# Side-chain swaps in a minibinder against YybR

The target was the bacterial putative HTH-type transcriptional regulator YybR.

Target sequence: MVTITGSGSAQKPGSQEPPALDPYLEGCPTRRVLDRIGDRWTVLIVGALAEGPRRFTEIRRQVAGISQKMLTQTLRGLEQDGLVTRTVYAEVPPRVEYELTEAGSTLREPLKALEQWSIDHFGDIERSWAAFDERGSA

Starting binder sequence: SSKAERLLQEILEDYKKTGNPTDALTDLINLYELGEITEEEFYELYPRLEKFVEEFEKREAEENQ

All structures and binding outcomes are computed predictions, and none has been checked by experiment.

## L34A and Y43S

Binder Leu34, in helix 2, lay against target Phe56, Thr57 and Gln68, while binder Tyr43, in helix 3, grazed target Val92 and Pro93. Shrinking both was predicted to weaken binding relative to the starting design, which remained the baseline. Ala34 only brushed the target and Ser43 made no lasting contact, suggesting a loss of buried nonpolar surface.

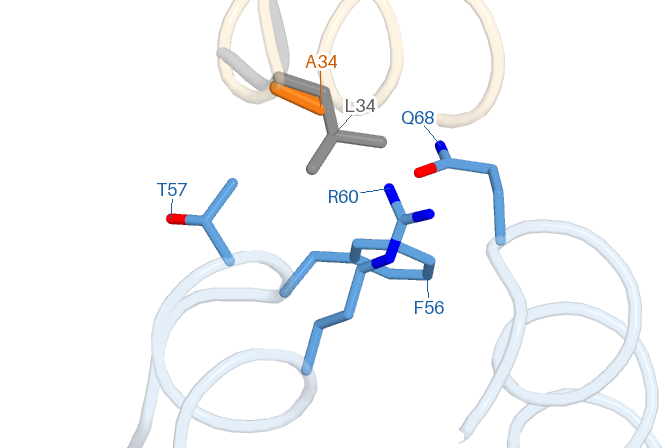
L34A beside target Phe56, Thr57, Arg60 and Gln68, with the old side chain gray, the new one orange and target residues blue. Only one of the repeated predictions is pictured each time, with dashes for its possible hydrogen bonds; the description keeps to bonds found in a majority of the models.

## I29E and Y46Q

Binder Ile29 (helix 2) rested on target Pro94 and Val96, and binder Tyr46 (helix 3) on Pro94. The modelled interface deteriorated sharply, and the baseline stood. The mutant could not be placed reliably, perhaps because charged and polar groups are costly to bury against proline and valine.

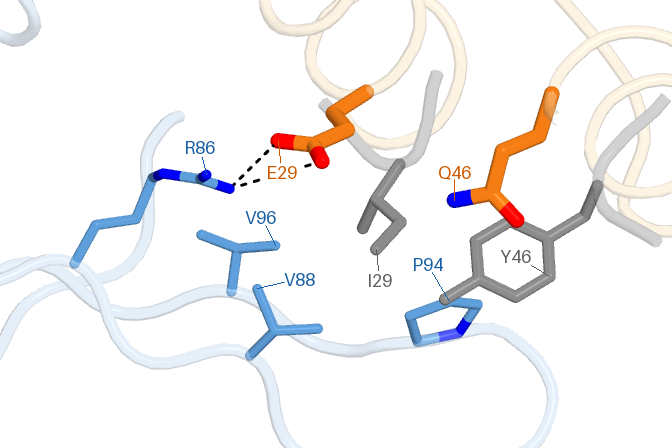
I29E and Y46Q near target Arg86, Val88, Pro94 and Val96.

## E33D and F56Y

Binder Glu33 (helix 2) formed a salt bridge with target Arg55; the binder's own Phe56 (helix 3) had no stable target contact. This pair was predicted to strengthen binding and became the baseline. Asp33 kept the bridge, touched target Thr57 and hydrogen-bonded to its backbone, while binder Phe42 gained target Pro93. The shorter acid may fit this site better, although binder Tyr56, still without contacts, could have contributed indirectly.

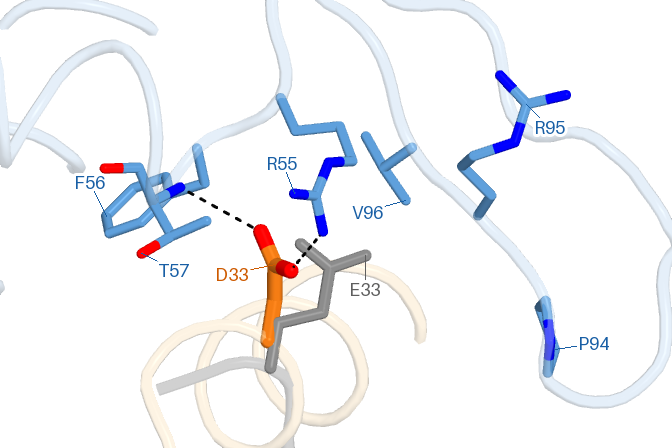
E33D with target Arg55, Phe56, Thr57 and Pro94 to Val96.

## D23K and D33E

Binder Asp23 (helix 2) formed salt bridges with target Arg76 and Arg86, and binder Asp33 held target Arg55 and Thr57. The swaps were predicted to weaken binding greatly and were dropped. No reliable binding mode emerged. Glu33 had been accommodated in the starting design, so repulsion between lysine and the two arginines is a plausible, though unisolated, cause.

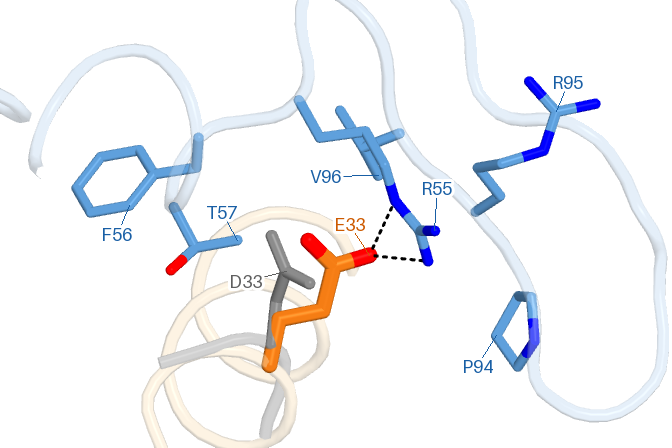
D33E with target Arg55, Phe56, Thr57 and Pro94 to Val96.

## N30W and L34S

Binder Asn30 (helix 2) touched target Phe56 and hydrogen-bonded to target Tyr98; binder Leu34 now met target Phe56, Thr57, Arg60 and Gln68. The modelled interface deteriorated severely, leaving the baseline unchanged. The mutant's placement was uncertain. Tryptophan may have crowded a site suited to a small polar group, while serine offered little nonpolar surface.

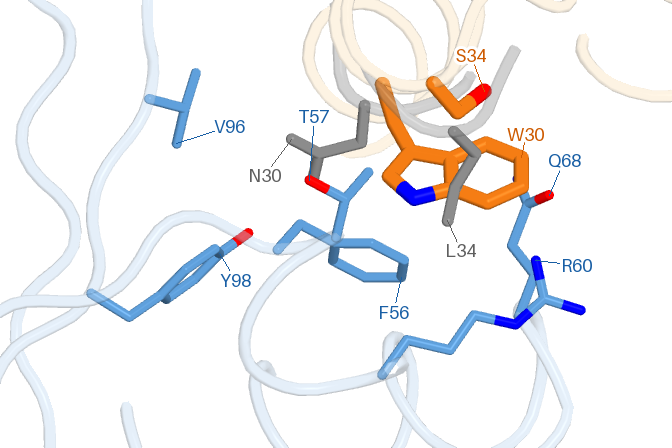
N30W and L34S among target Phe56, Thr57, Arg60, Gln68 and Tyr98.

## T26W and D27L

In helix 2, binder Thr26 hydrogen-bonded to target Arg86 and lay against it and Val96, while binder Asp27 paired with target Arg76. Predicted binding weakened greatly, and neither swap was kept. No dependable complex was obtained, possibly because tryptophan was too bulky and leucine could not form a salt bridge.

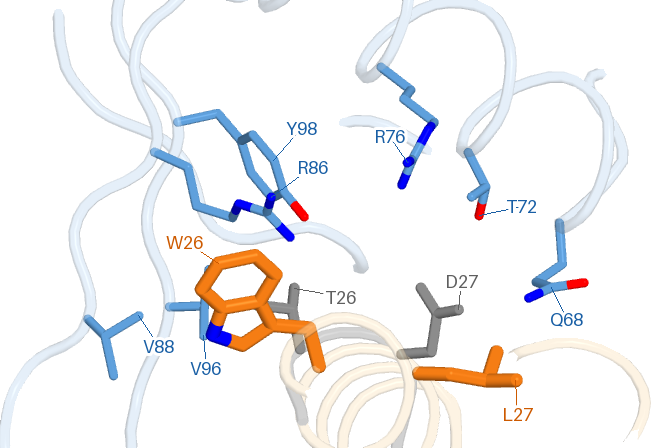
T26W and D27L near target Arg76, Arg86, Val96 and Tyr98.

## T22E and R48E

Binder Thr22 (helix 2) only grazed target Arg86, and binder Arg48 (helix 3) made no persistent target contact. The modelled interface improved, and this mutant became the baseline. Glu22 formed a backbone hydrogen bond with Arg86, while Glu48 stayed clear of the target. Binder Ile29 gained target Arg95, binder Asp33 bonded to the target Phe56 backbone, and binder Glu39 reached target Pro93, though binder Tyr46 left Pro94. Added negative charge may suit this arginine-rich surface, but the swaps were not tested separately.

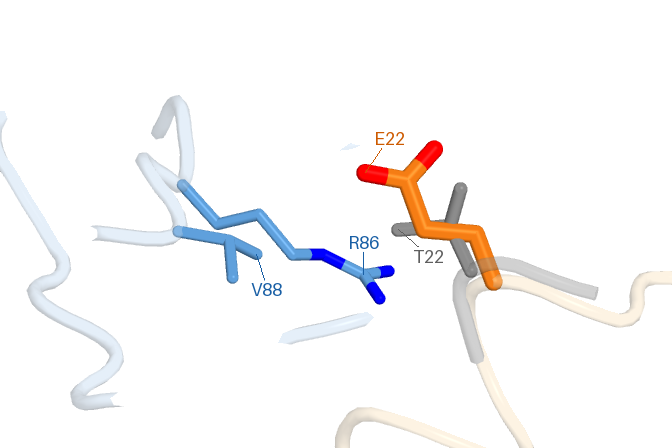
T22E beside target Arg86 and Val88.

## T26N and F42L

Binder Thr26 contacted target Arg86 and Val96, and binder Phe42 (helix 3) covered the target's loop residues Pro93 and Pro94. This mutant was predicted to bind far more weakly and was set aside. Asn26 lost Val96 and the Arg86 hydrogen bond, Leu42 retained only Pro93, and binder Glu22 lost its backbone bond. Threonine's branched shape and phenylalanine's broad ring probably matched these surfaces better.

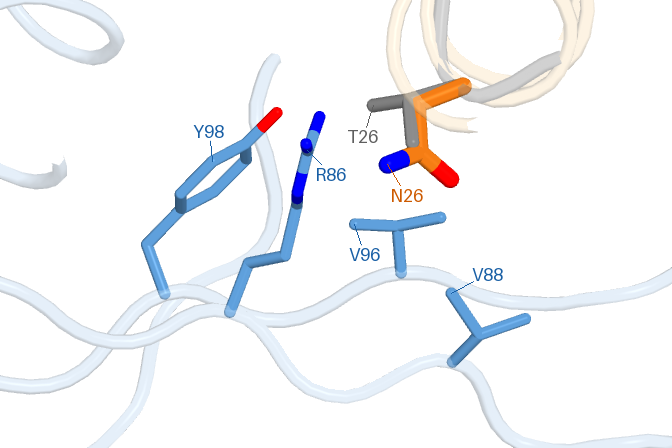
T26N with target Arg86, Val88, Val96 and Tyr98.

## D23E and Y32F

Binder Asp23 bridged target Arg76 and Arg86, and binder Tyr32 (helix 2) leaned on target Pro93. These conservative swaps weakened predicted binding, so the baseline held. Phe32 preserved the proline contact, but Glu23 paired only with Arg76, and binder Glu22 lost its bond to Arg86. Side-chain length may therefore matter alongside charge at position 23.

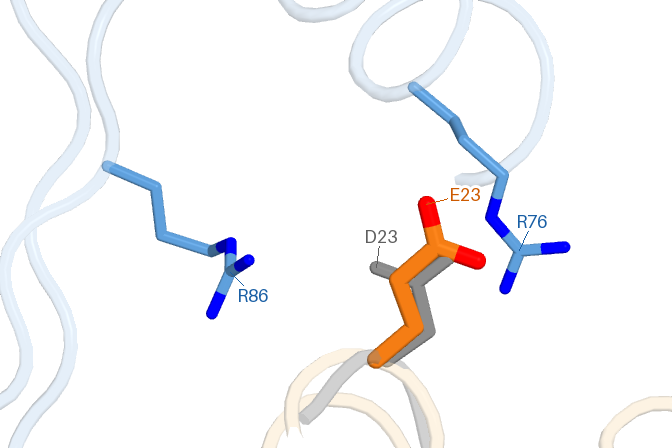
D23E with target Arg76 and Arg86.

## L31I and F42R

Binder Leu31 (helix 2) lightly touched target Gln68, while binder Phe42 sat on target Pro93 and Pro94. The modelled interface deteriorated markedly, and the mutant was discarded. Ile31 behaved much like leucine, but Arg42 only skimmed the prolines, and binder Tyr32 lost Pro93. A flexible, charged chain was probably a poor substitute for an aromatic face.

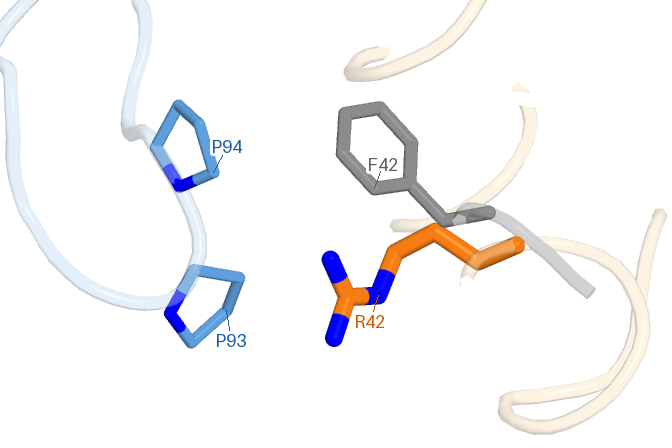
F42R beside target Pro93 and Pro94.

## Y32R and L34F

Binder Tyr32 touched target Pro93, and binder Leu34 met target Phe56, Thr57 and Gln68. The pair was predicted to weaken binding substantially and was not retained. Arg32 kept Pro93 and bonded to the target Pro94 backbone, but approached the like-charged target Arg55. Phe34 exchanged Thr57 for target Arg60. Binder Asp33 lost both backbone hydrogen bonds and binder Asp14 its bridge to target Arg76, suggesting that repulsion or bulk had shifted the binder.

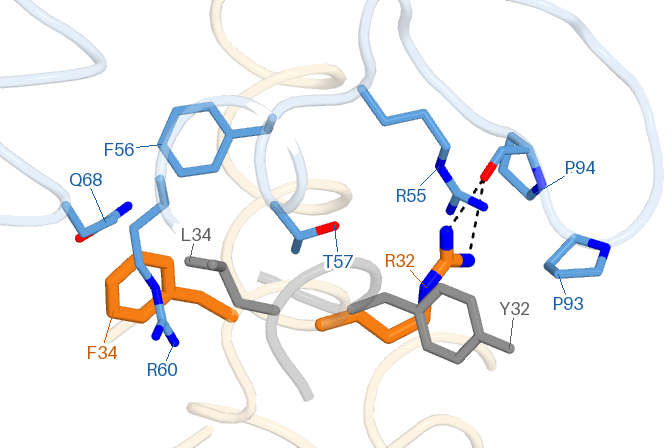
Y32R and L34F near target Arg55, Phe56, Thr57, Arg60 and Pro93.

## D14F and Y32F

Binder Asp14 (helix 1) formed a salt bridge with target Arg76, and binder Tyr32 adjoined target Pro93. Predicted binding fell steeply, and the baseline was kept. Phe32 still met Pro93, but Phe14 made no stable contact. Binder Tyr15 gained a hydrogen bond to Arg76, apparently too little to offset the missing bridge and contacts lost by binder Glu22, Asp33 and Glu39.

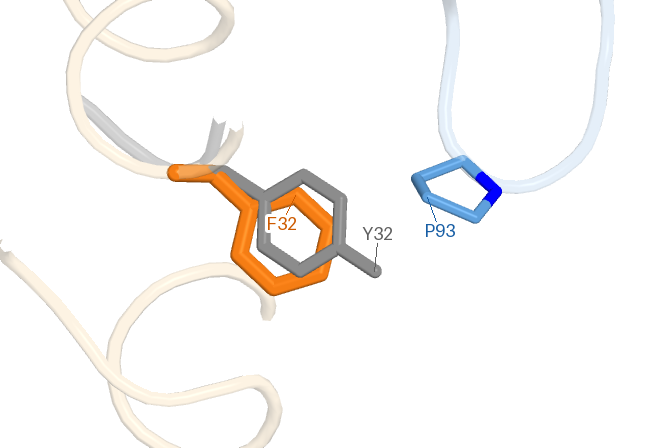
Y32F beside target Pro93.

## I29F and Y43I

Binder Ile29 lay along target Pro94, Arg95 and Val96, and binder Tyr43 now rested on target Val92 and Pro93. The modelled interface deteriorated greatly, so neither swap went forward. Phe29 kept the same partners, whereas Ile43 lost touch with the target. Reduced cover of the loop may have mattered, although the contacts do not rule out a poorer fit of Phe29.

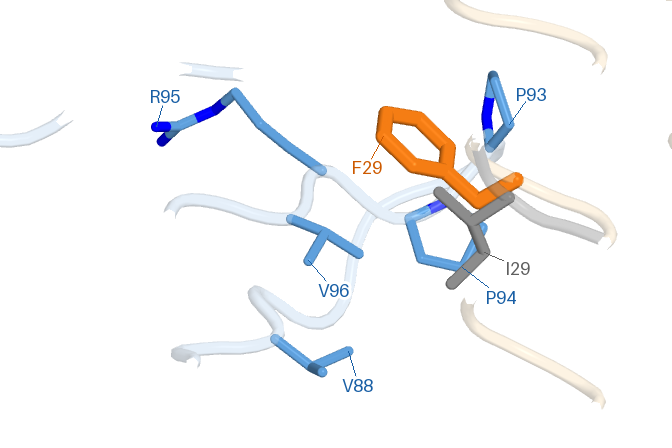
I29F with target Val88 and Pro93 to Val96.

## T26M and D33S

Binder Thr26 engaged target Arg86 and Val96; binder Asp33 bridged to target Arg55 and bonded to the target backbone at Phe56 and Thr57. A large weakening of binding was predicted, and the baseline stayed. The mutant found no trustworthy position, plausibly because it lacked both threonine's hydroxyl and aspartate's charge.

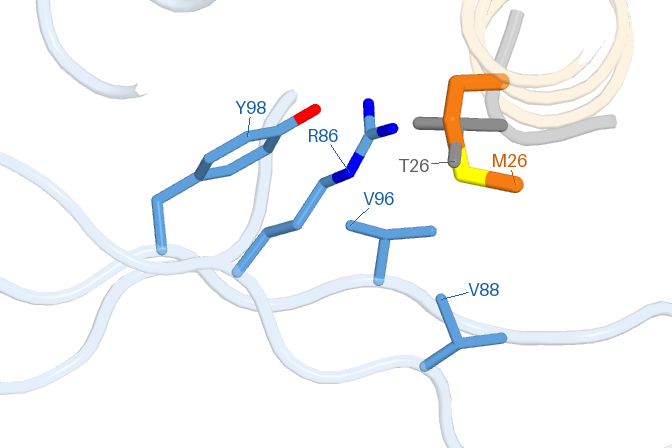
T26M with target Arg86, Val88, Val96 and Tyr98.

## D23I and L34Y

Binder Asp23 paired with target Arg76 and Arg86, and binder Leu34 contacted target Phe56, Thr57 and Gln68. The modelled interface deteriorated strongly, and both swaps were dropped. Ile23 still touched Arg76 but formed neither salt bridge. Tyr34 left Thr57 and hydrogen-bonded to target Arg60, which seemingly could not compensate.

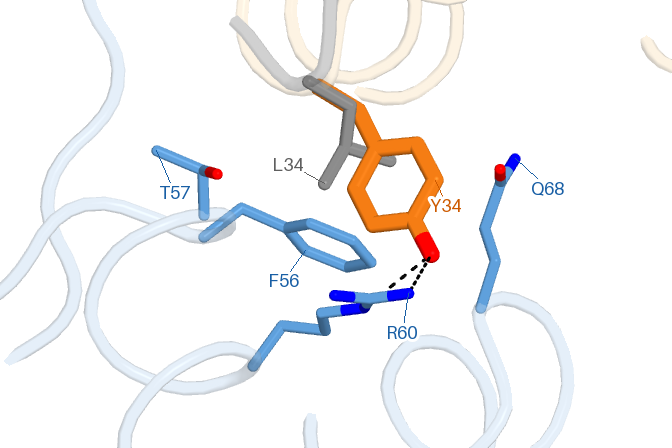
L34Y among target Phe56, Thr57, Arg60 and Gln68.

## D14Q and T26Y

Binder Asp14 paired with target Arg76, and binder Thr26 sat against target Arg86 and Val96. The mutant was predicted to bind much more weakly and did not replace the baseline. Gln14 made no lasting contact, and binder Tyr15 again bonded to Arg76. Tyr26 exchanged Val96 for target Val88 and lost the Arg86 hydrogen bond. Binder Glu22, Ile29 and Asp33 also lost contacts, consistent with the larger ring displacing helix 2.

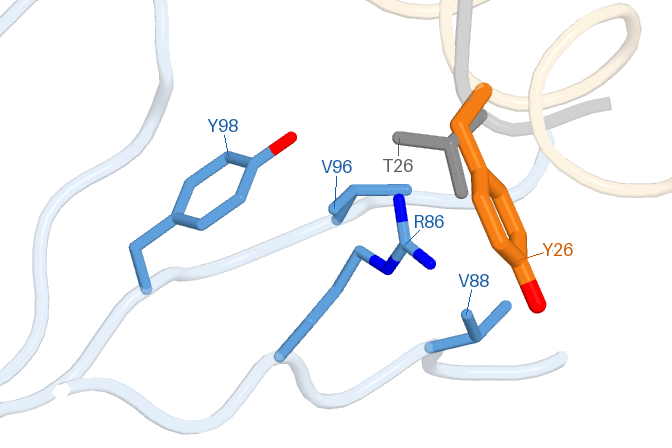
T26Y with target Arg86, Val88, Val96 and Tyr98.

## The final design and the target's preferences

The best design carried T22E, E33D, R48E and F56Y. Its interface was modelled with confidence, and it was predicted to bind far better than the starting design.

Final binder sequence: SSKAERLLQEILEDYKKTGNPEDALTDLINLYDLGEITEEEFYELYPELEKFVEEYEKREAEENQ

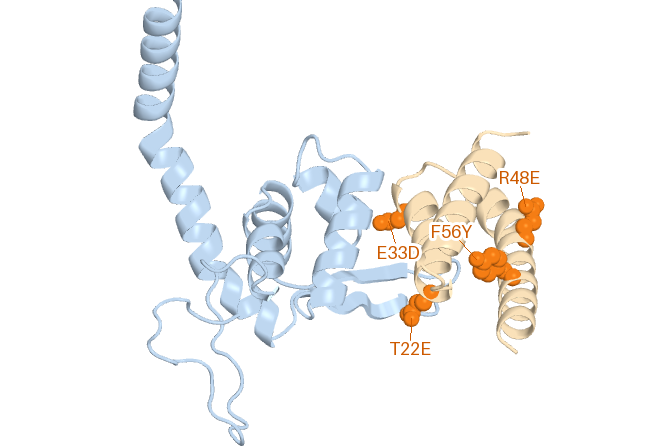
The final complex, with the target pale blue, the binder pale orange and side chains that differ from the start as orange spheres.

Because every mutant combined two swaps, preferences at single positions remain inferences. The predictions favor an acidic binder face, carried mainly by helix 2: Asp14, Asp23 and Asp27 around target Arg76, Asp23 and Glu22 at target Arg86, and Asp33 at target Arg55 and the adjoining backbone. Aspartate appeared preferable to glutamate at binder positions 23 and 33.

They also favor compact polar side chains in the middle, with binder Thr26 bonding to target Arg86 and binder Asn30 to target Tyr98. Medium-sized aliphatic residues suited the nearby nonpolar patches: binder Ile29 against target Pro94 to Val96, and binder Leu34 against target Phe56, Thr57 and Gln68. Aromatic rings at binder positions 32, 42 and 43 covered the target's loop from Val92 to Pro94.

The predictions argue against removing the acids, placing positive charge near the target's arginines, putting bulky rings at binder positions 26, 29, 30 or 34, and shrinking or charging the binder's nonpolar contact residues.